Biochemist: How does a small protein grip helices whose surface mixes tiny glycines and alanines with bulky hydrophobic groups and scattered charges? The target is the transcriptional regulator YqjI from Microbacteriaceae, and the design is a 93-residue minibinder.

Target sequence: MKDTWTKNSGADWSLSSALQTLEDLGGQFKRNVDMRMKRGDVRSAVLRLLNESPMHGYQIMNEIETRSGGAWKPSPGSVYPTLQLLVDEGLLEVKETKGRRTYSLTKEGADVAAAEAESPAPWETGFDRPAGPRGSLARAGVSVAKAAADVARLGNSAQMEEATALLEETAKKLFAIVSHN

Starting binder sequence: SPPETPEDRRARERLARTVMIFLGVDFLLIHLESVEDPEQRAEILEALRQVPEAQTEEEVAALMRRVMPPEEAEGGIAIMREILREIMEPGNQ

Structure prediction before any mutation:
């Protein structure tokens, strides 16, 4: 199992790129480059930018807009909550000077950002907004799996077993849905 | 951070396998919703029945590659591998 997990099959990808691929195929007629609504896209953009240099939130918003050629114009309402979540997760640190907050990667954040740098940045790929059942199912399933991975990173064995039981029950329910056809 | 206990490692391994199965089911259901041909649907349903028996991500990947278009299969496999790596890497904090 361990060798399987650590051995990439030569895929040059980040989670953001893989999610985009799955969403594109799921909603093949609904190509849309509006990336400002996705929390995961903002997270990936922040990590990528801070991997280059520390920035305050306004700089981050300006850089996303500039690098996307104006196609992605994030708001403070999407960027600042993401920054706070990343600080709470231990991936960023913040220093406040003269009322301005400067964000930078922690060691753990730098490791995550380096892994993502092997794949295109969010502003380099087109994102579709999910409009159909396939796109919604893909996003929901991956979102649940990422939450389970967070439990593995942050939780104890009892919490991991609880997450396991939830996923097992959910998978059984998904099978039941197709069995009624 | 403290070293992982054997109990934590076992829980991590069980969670990883469960996530693997969950994602395999999810991706095959997504594909099933796009396929109308009864014979192709039967092949996808057979793959779905086999996913819970898989012991490795390669076994799930093989099931996906058998019935999904290559780009969809490789995209789903890549997502699955990344998430499984996040679960299984020691010291991932």

Structural biologist: It has to match that surface in both shape and polarity. All the structures and binding effects here are computed, with nothing measured. Each round makes one or two replacements in the parent, the best binder so far.

Biochemist: What does I79V do in the binder's helix 4?

Structural biologist: It ranks level with the parent. I79 lies against target A18, L22 and V142. Valine, one carbon shorter, keeps the latter two in a shifted pose, so the A18 contact looks dispensable. The parent stays.

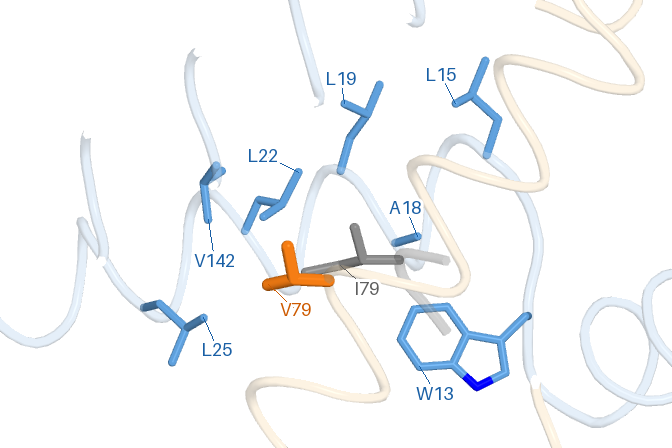
I79V with target W13, L15, A18, L19, L22, L25 and V142, showing the old side chain in gray, the new in orange and target residues in blue. These views use one predicted model apiece and draw its polar contacts as dashes; the description keeps to bonds found in a majority of the models.

Biochemist: And D8E+I79V?

Structural biologist: Again the rank holds, and neither is kept. Either acid at position 8, in helix 1, only grazes target S157 and M160. V79 now retains just target V142, and binder L84 leaves target W5.

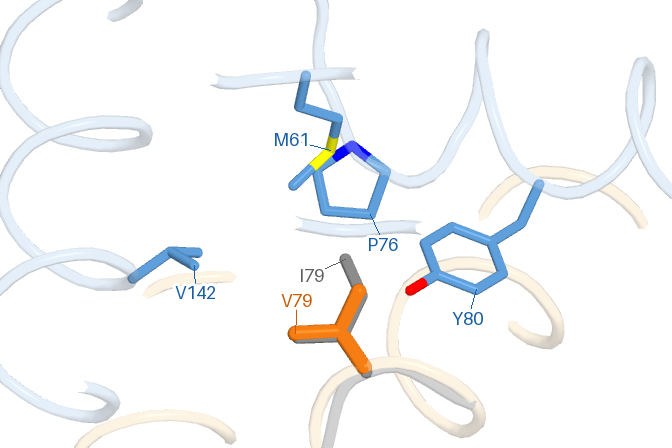
I79V, with the parent overlaid on the new pose and target M61, P76, Y80 and V142 drawn.

Biochemist: What about T18A in helix 1?

Structural biologist: It is predicted to boost binding and enters the parent. Threonine meets target T164, L167 and E168, while alanine keeps the first two. Alanine favors helices and has no hydroxyl to bury, which may suit this spot. The pose also moves, separating binder L32 from target V178 and binder L84 from target W5.

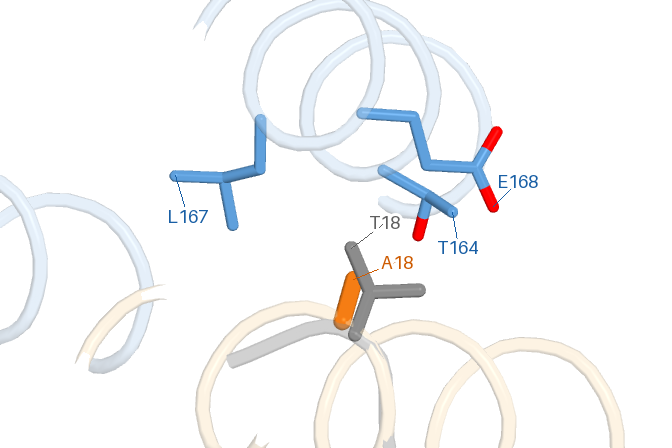
T18A in an overlay with target T164, L167 and E168.

Biochemist: How does L23Q+S34N fare, in the same helix?

Structural biologist: The ranking is essentially unchanged, so the parent stands. Glutamine rests on target A145 as leucine does. N34 hydrogen-bonds to target R134, where serine has no lasting partner, but binder F27 loses target V142. An added hydrogen bond need not bring a net gain.

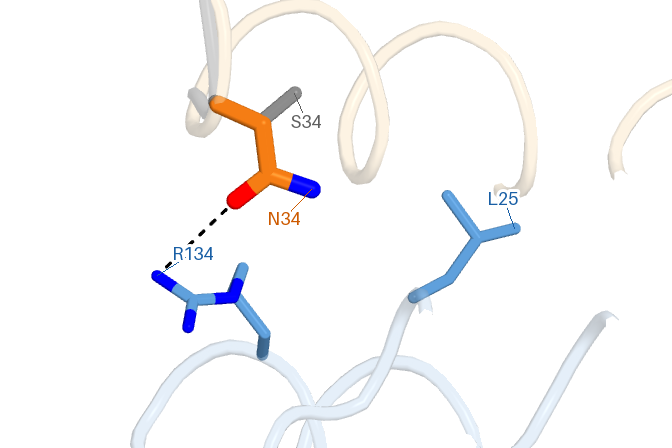
S34N in an overlay with target L25 and R134.

Biochemist: And R41A in helix 2?

Structural biologist: It ranks lower and is dropped. Neither side chain makes steady contact with the target, so although the pose shifts, the contacts don't explain the loss.

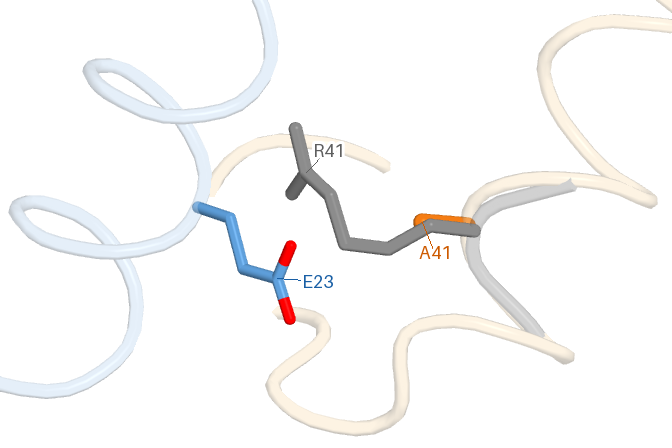
R41A in an overlay with target E23.

Biochemist: What happens with P52L, also in helix 2?

Structural biologist: It ranks far higher and is carried forward. Proline touches target F175, whereas leucine covers both A171 and F175. In the adjusted pose, binder L32 and L45 settle against target V178, and binder I30 gains a backbone hydrogen bond to target R134. Leucine probably fills this hydrophobic patch better, and it may steady the helix by supplying the backbone NH that proline lacks.

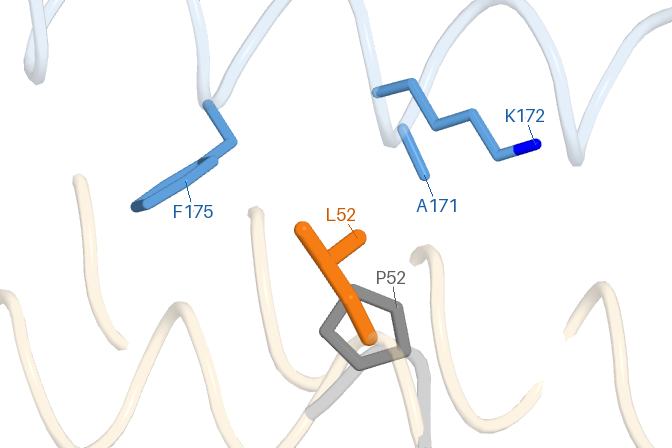
P52L in an overlay with target A171, K172 and F175.

Biochemist: What about E71R+R81Y in helix 4?

Structural biologist: Predicted binding stays about the same, and the pair is set aside. Neither position holds onto the target before or after. Elsewhere, binder A78 gains target W13, while the I30 hydrogen bond disappears.

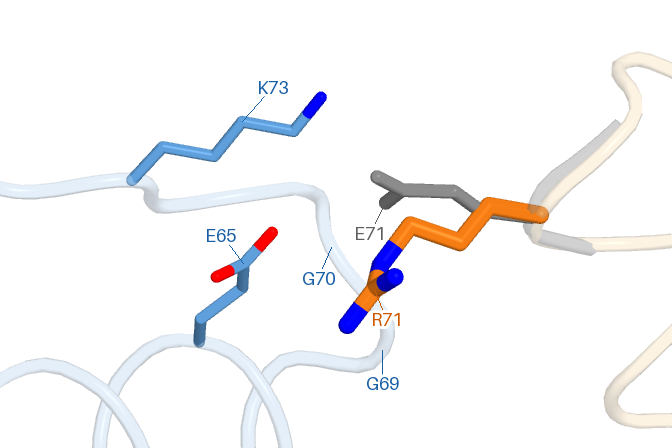
E71R in an overlay with target E65, G69, G70 and K73.

Biochemist: And F27N in helix 1?

Structural biologist: It ties with the parent, which stays. The ring leans on target V142, and asparagine finds no steady partner. As the pose shifts, binder F22 reaches target L22, and binder E33 reaches target F29 and V33, perhaps compensating.

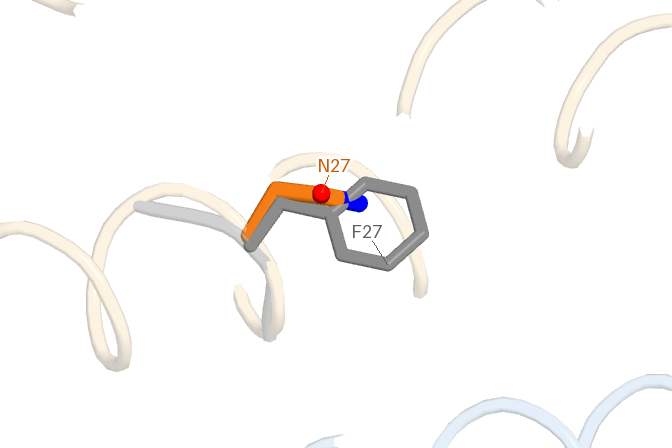
F27N in an overlay, with no target residue near enough to draw.

Biochemist: How does R49Y do in helix 2?

Structural biologist: It is predicted to diminish binding, so arginine remains. Both side chains merely brush target F175, and binder F22 even gains target A171. The contacts leave this result unexplained.

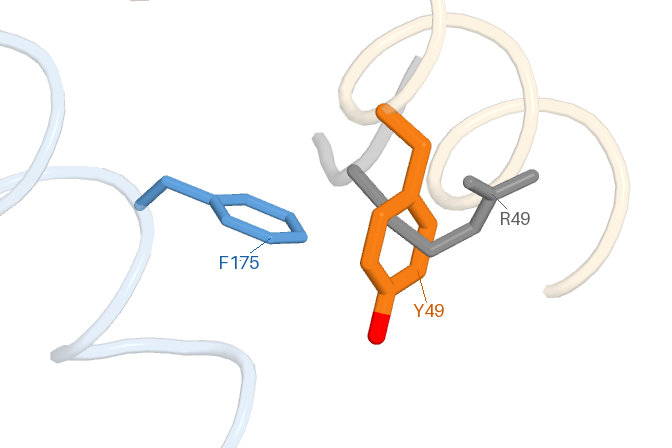
R49Y with target F175.

Biochemist: What comes of E13L+R14Y in helix 1?

Structural biologist: The pair ranks lower and is discarded. Position 13 has no stable partner either way. R14 forms a salt bridge with target E161, while tyrosine only skims target T164. Binder A11 also loses target E161, and the I30 hydrogen bond goes. The broken charge pair is a plausible cause, but this round cannot separate the two replacements.

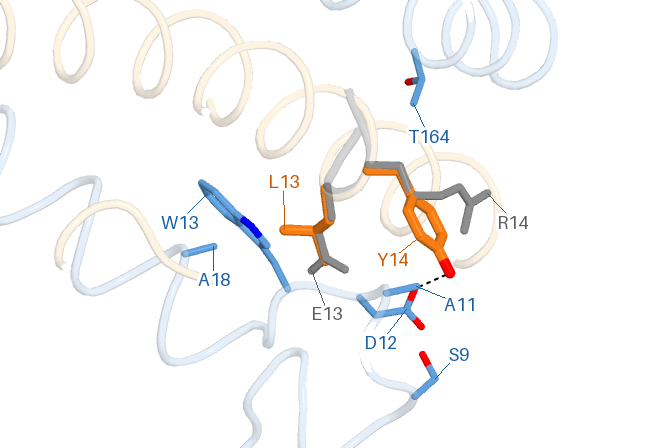
E13L+R14Y in an overlay with target S9, A11, D12, W13, A18 and T164.

Biochemist: And F22S, further along that helix?

Structural biologist: That ranks lower, so phenylalanine stays. Its ring spans target G141, V144, L167, T170 and L174, whereas serine scarcely reaches L167. A small polar group probably leaves this largely nonpolar hollow unfilled, despite new contacts elsewhere, such as binder V19 with target A145.

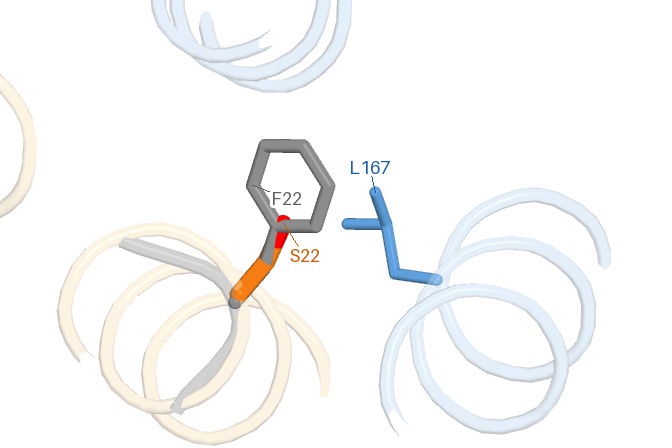
F22S in an overlay with target L167.

Biochemist: What about F22M+L23A?

Structural biologist: It ranks alongside the parent and is not adopted. Methionine keeps target L167, T170 and L174, giving up G141 and V144 but adding A171. A23 falls short of target A145, which leucine touches. Taken with the serine result, this suggests position 22 needs hydrophobic bulk, though not necessarily a ring.

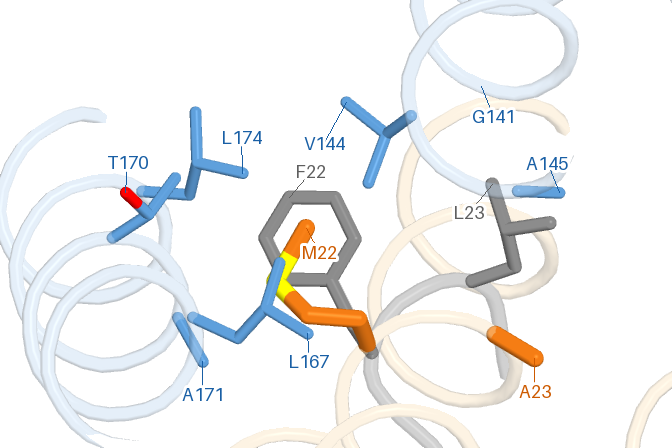
F22M+L23A with target G141, V144, A145, L167, T170, A171 and L174.

Biochemist: How does E33M+E82S fare, in helices 1 and 4?

Structural biologist: Together they are predicted to boost binding, and both join the parent. E33 lies against target R134, and methionine extends that contact to target P133. E82 hardly meets target L22, while serine sits against target W13. Binder I79 also picks up target T21 as the pose moves. Shedding two charges may ease packing near nonpolar groups, but neither replacement can be credited alone.

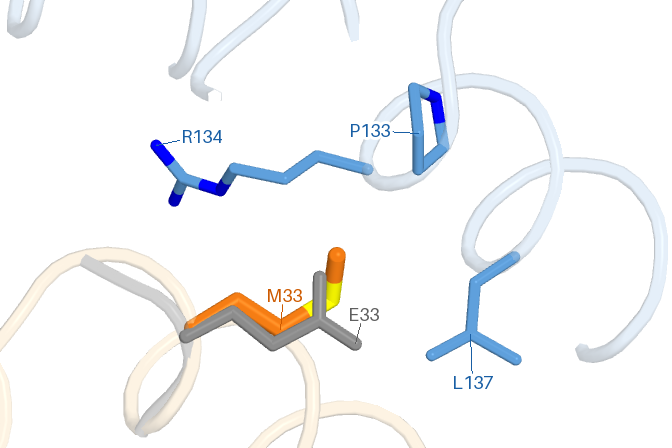
E33M in an overlay with target P133, R134 and L137.

Biochemist: And L23V+E71H, in those same helices?

Structural biologist: There is no real change in rank, so neither is retained. Valine loosens the contact with target A145. In this parent E71 has a backbone hydrogen bond to target Q28, which histidine only grazes. Neither interaction appears decisive.

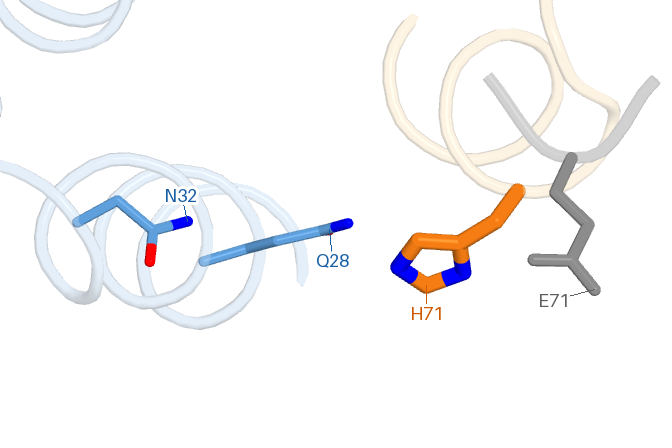
E71H with target Q28 and N32.

Biochemist: What does L29F do in helix 1?

Structural biologist: Predicted binding diminishes, and leucine stays. L29 rests on target L174 and V178, and phenylalanine adds L137 and I177. However, the I30 hydrogen bond is lost, along with a salt bridge between binder E86 and target K146. The ring may be too bulky, touching more while disturbing the fit elsewhere.

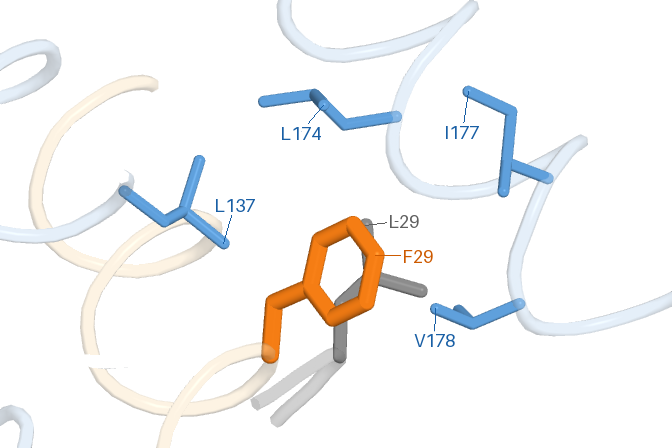
L29F with target L137, L174, I177 and V178.

Biochemist: And D26V, a helical turn away?

Structural biologist: It ranks higher and becomes part of the parent. Aspartate hovers at the edge of target L137, A138, G141 and V142, none of which can balance its charge. Valine nestles against G141, where the absent side chain leaves room. It probably avoids the cost of stripping water from a carboxylate.

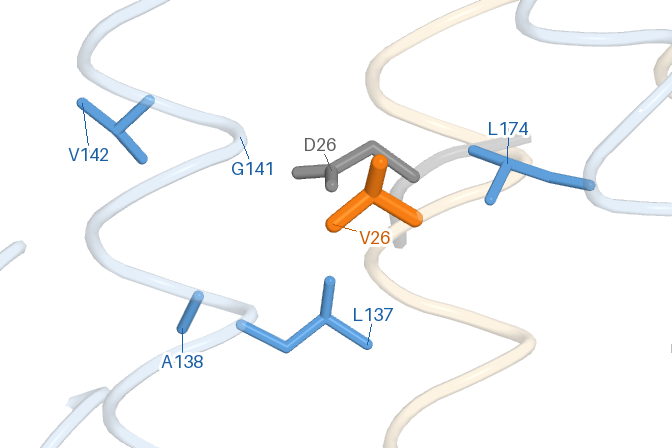
D26V with target L137, A138, G141, V142 and L174.

Biochemist: What about E39R in helix 2?

Structural biologist: The rank is much the same, so the parent is kept. This reverses a charge at a position where neither residue engages the target.

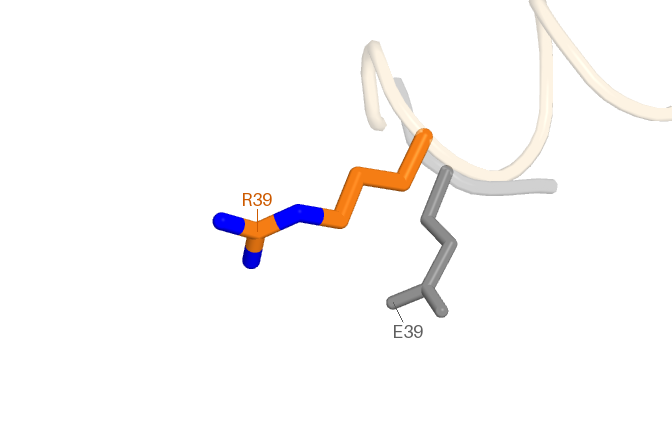
E39R, with no target residue near enough to draw.

Biochemist: And Q40E next door?

Structural biologist: It also ranks level and is left out. Neither the amide nor the acid has a lasting target contact.

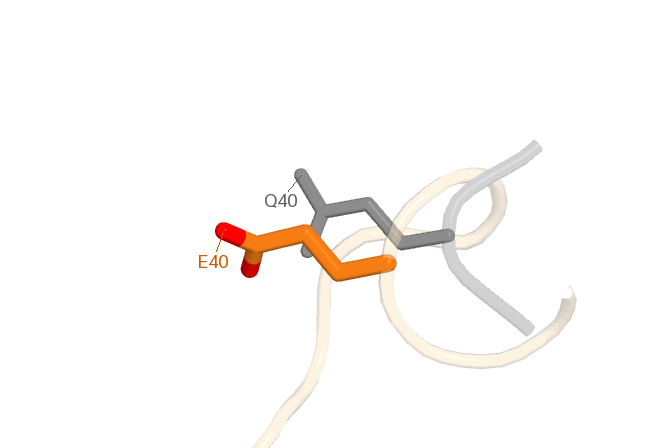
Q40E, with no target residue within drawing range.

Biochemist: Which design is best overall?

Structural biologist: The one carrying T18A+D26V+E33M+P52L+E82S. It ranks far higher than the start, and its interface is predicted with confidence.

Its sequence is: SPPETPEDRRARERLARAVMIFLGVVFLLIHLMSVEDPEQRAEILEALRQVLEAQTEEEVAALMRRVMPPEEAEGGIAIMRSILREIMEPGNQ

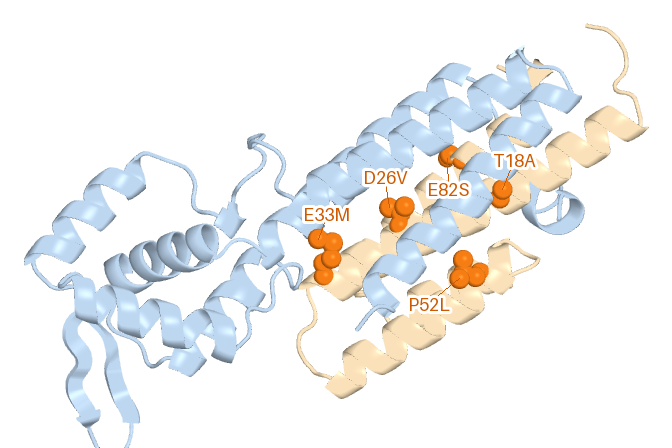
The whole final complex, with the target pale blue, the binder pale orange and side chains that differ from the start as orange spheres.

Biochemist: So what does this target want from a binder?

Structural biologist: The predictions favor a hydrophobic face on helix 1, sized position by position. That means a small alanine at 18 against target T164 and L167, a large nonpolar group at 22 by target L167, T170 and L174, and valine at 26 over target G141. Leucine suits 29 beside target L174 and V178. Helix 2 extends that face with leucine at 52 on target A171 and F175, the replacement with the largest predicted gain.

Around this core, the predictions favor keeping binder R14 opposite target E161, and having methionine at 33 with serine at 82, although that evidence comes from paired replacements. Binder positions 23, 27 and 79 touch the target but tolerate the changes tried, and altering charge at 39 or 40 gains nothing. Arginine is preferred at 41 and 49, for reasons the contacts don't reveal. The main things to avoid in the binder are proline at 52, an acid at 26, a small polar residue at 22 and an oversized ring at 29.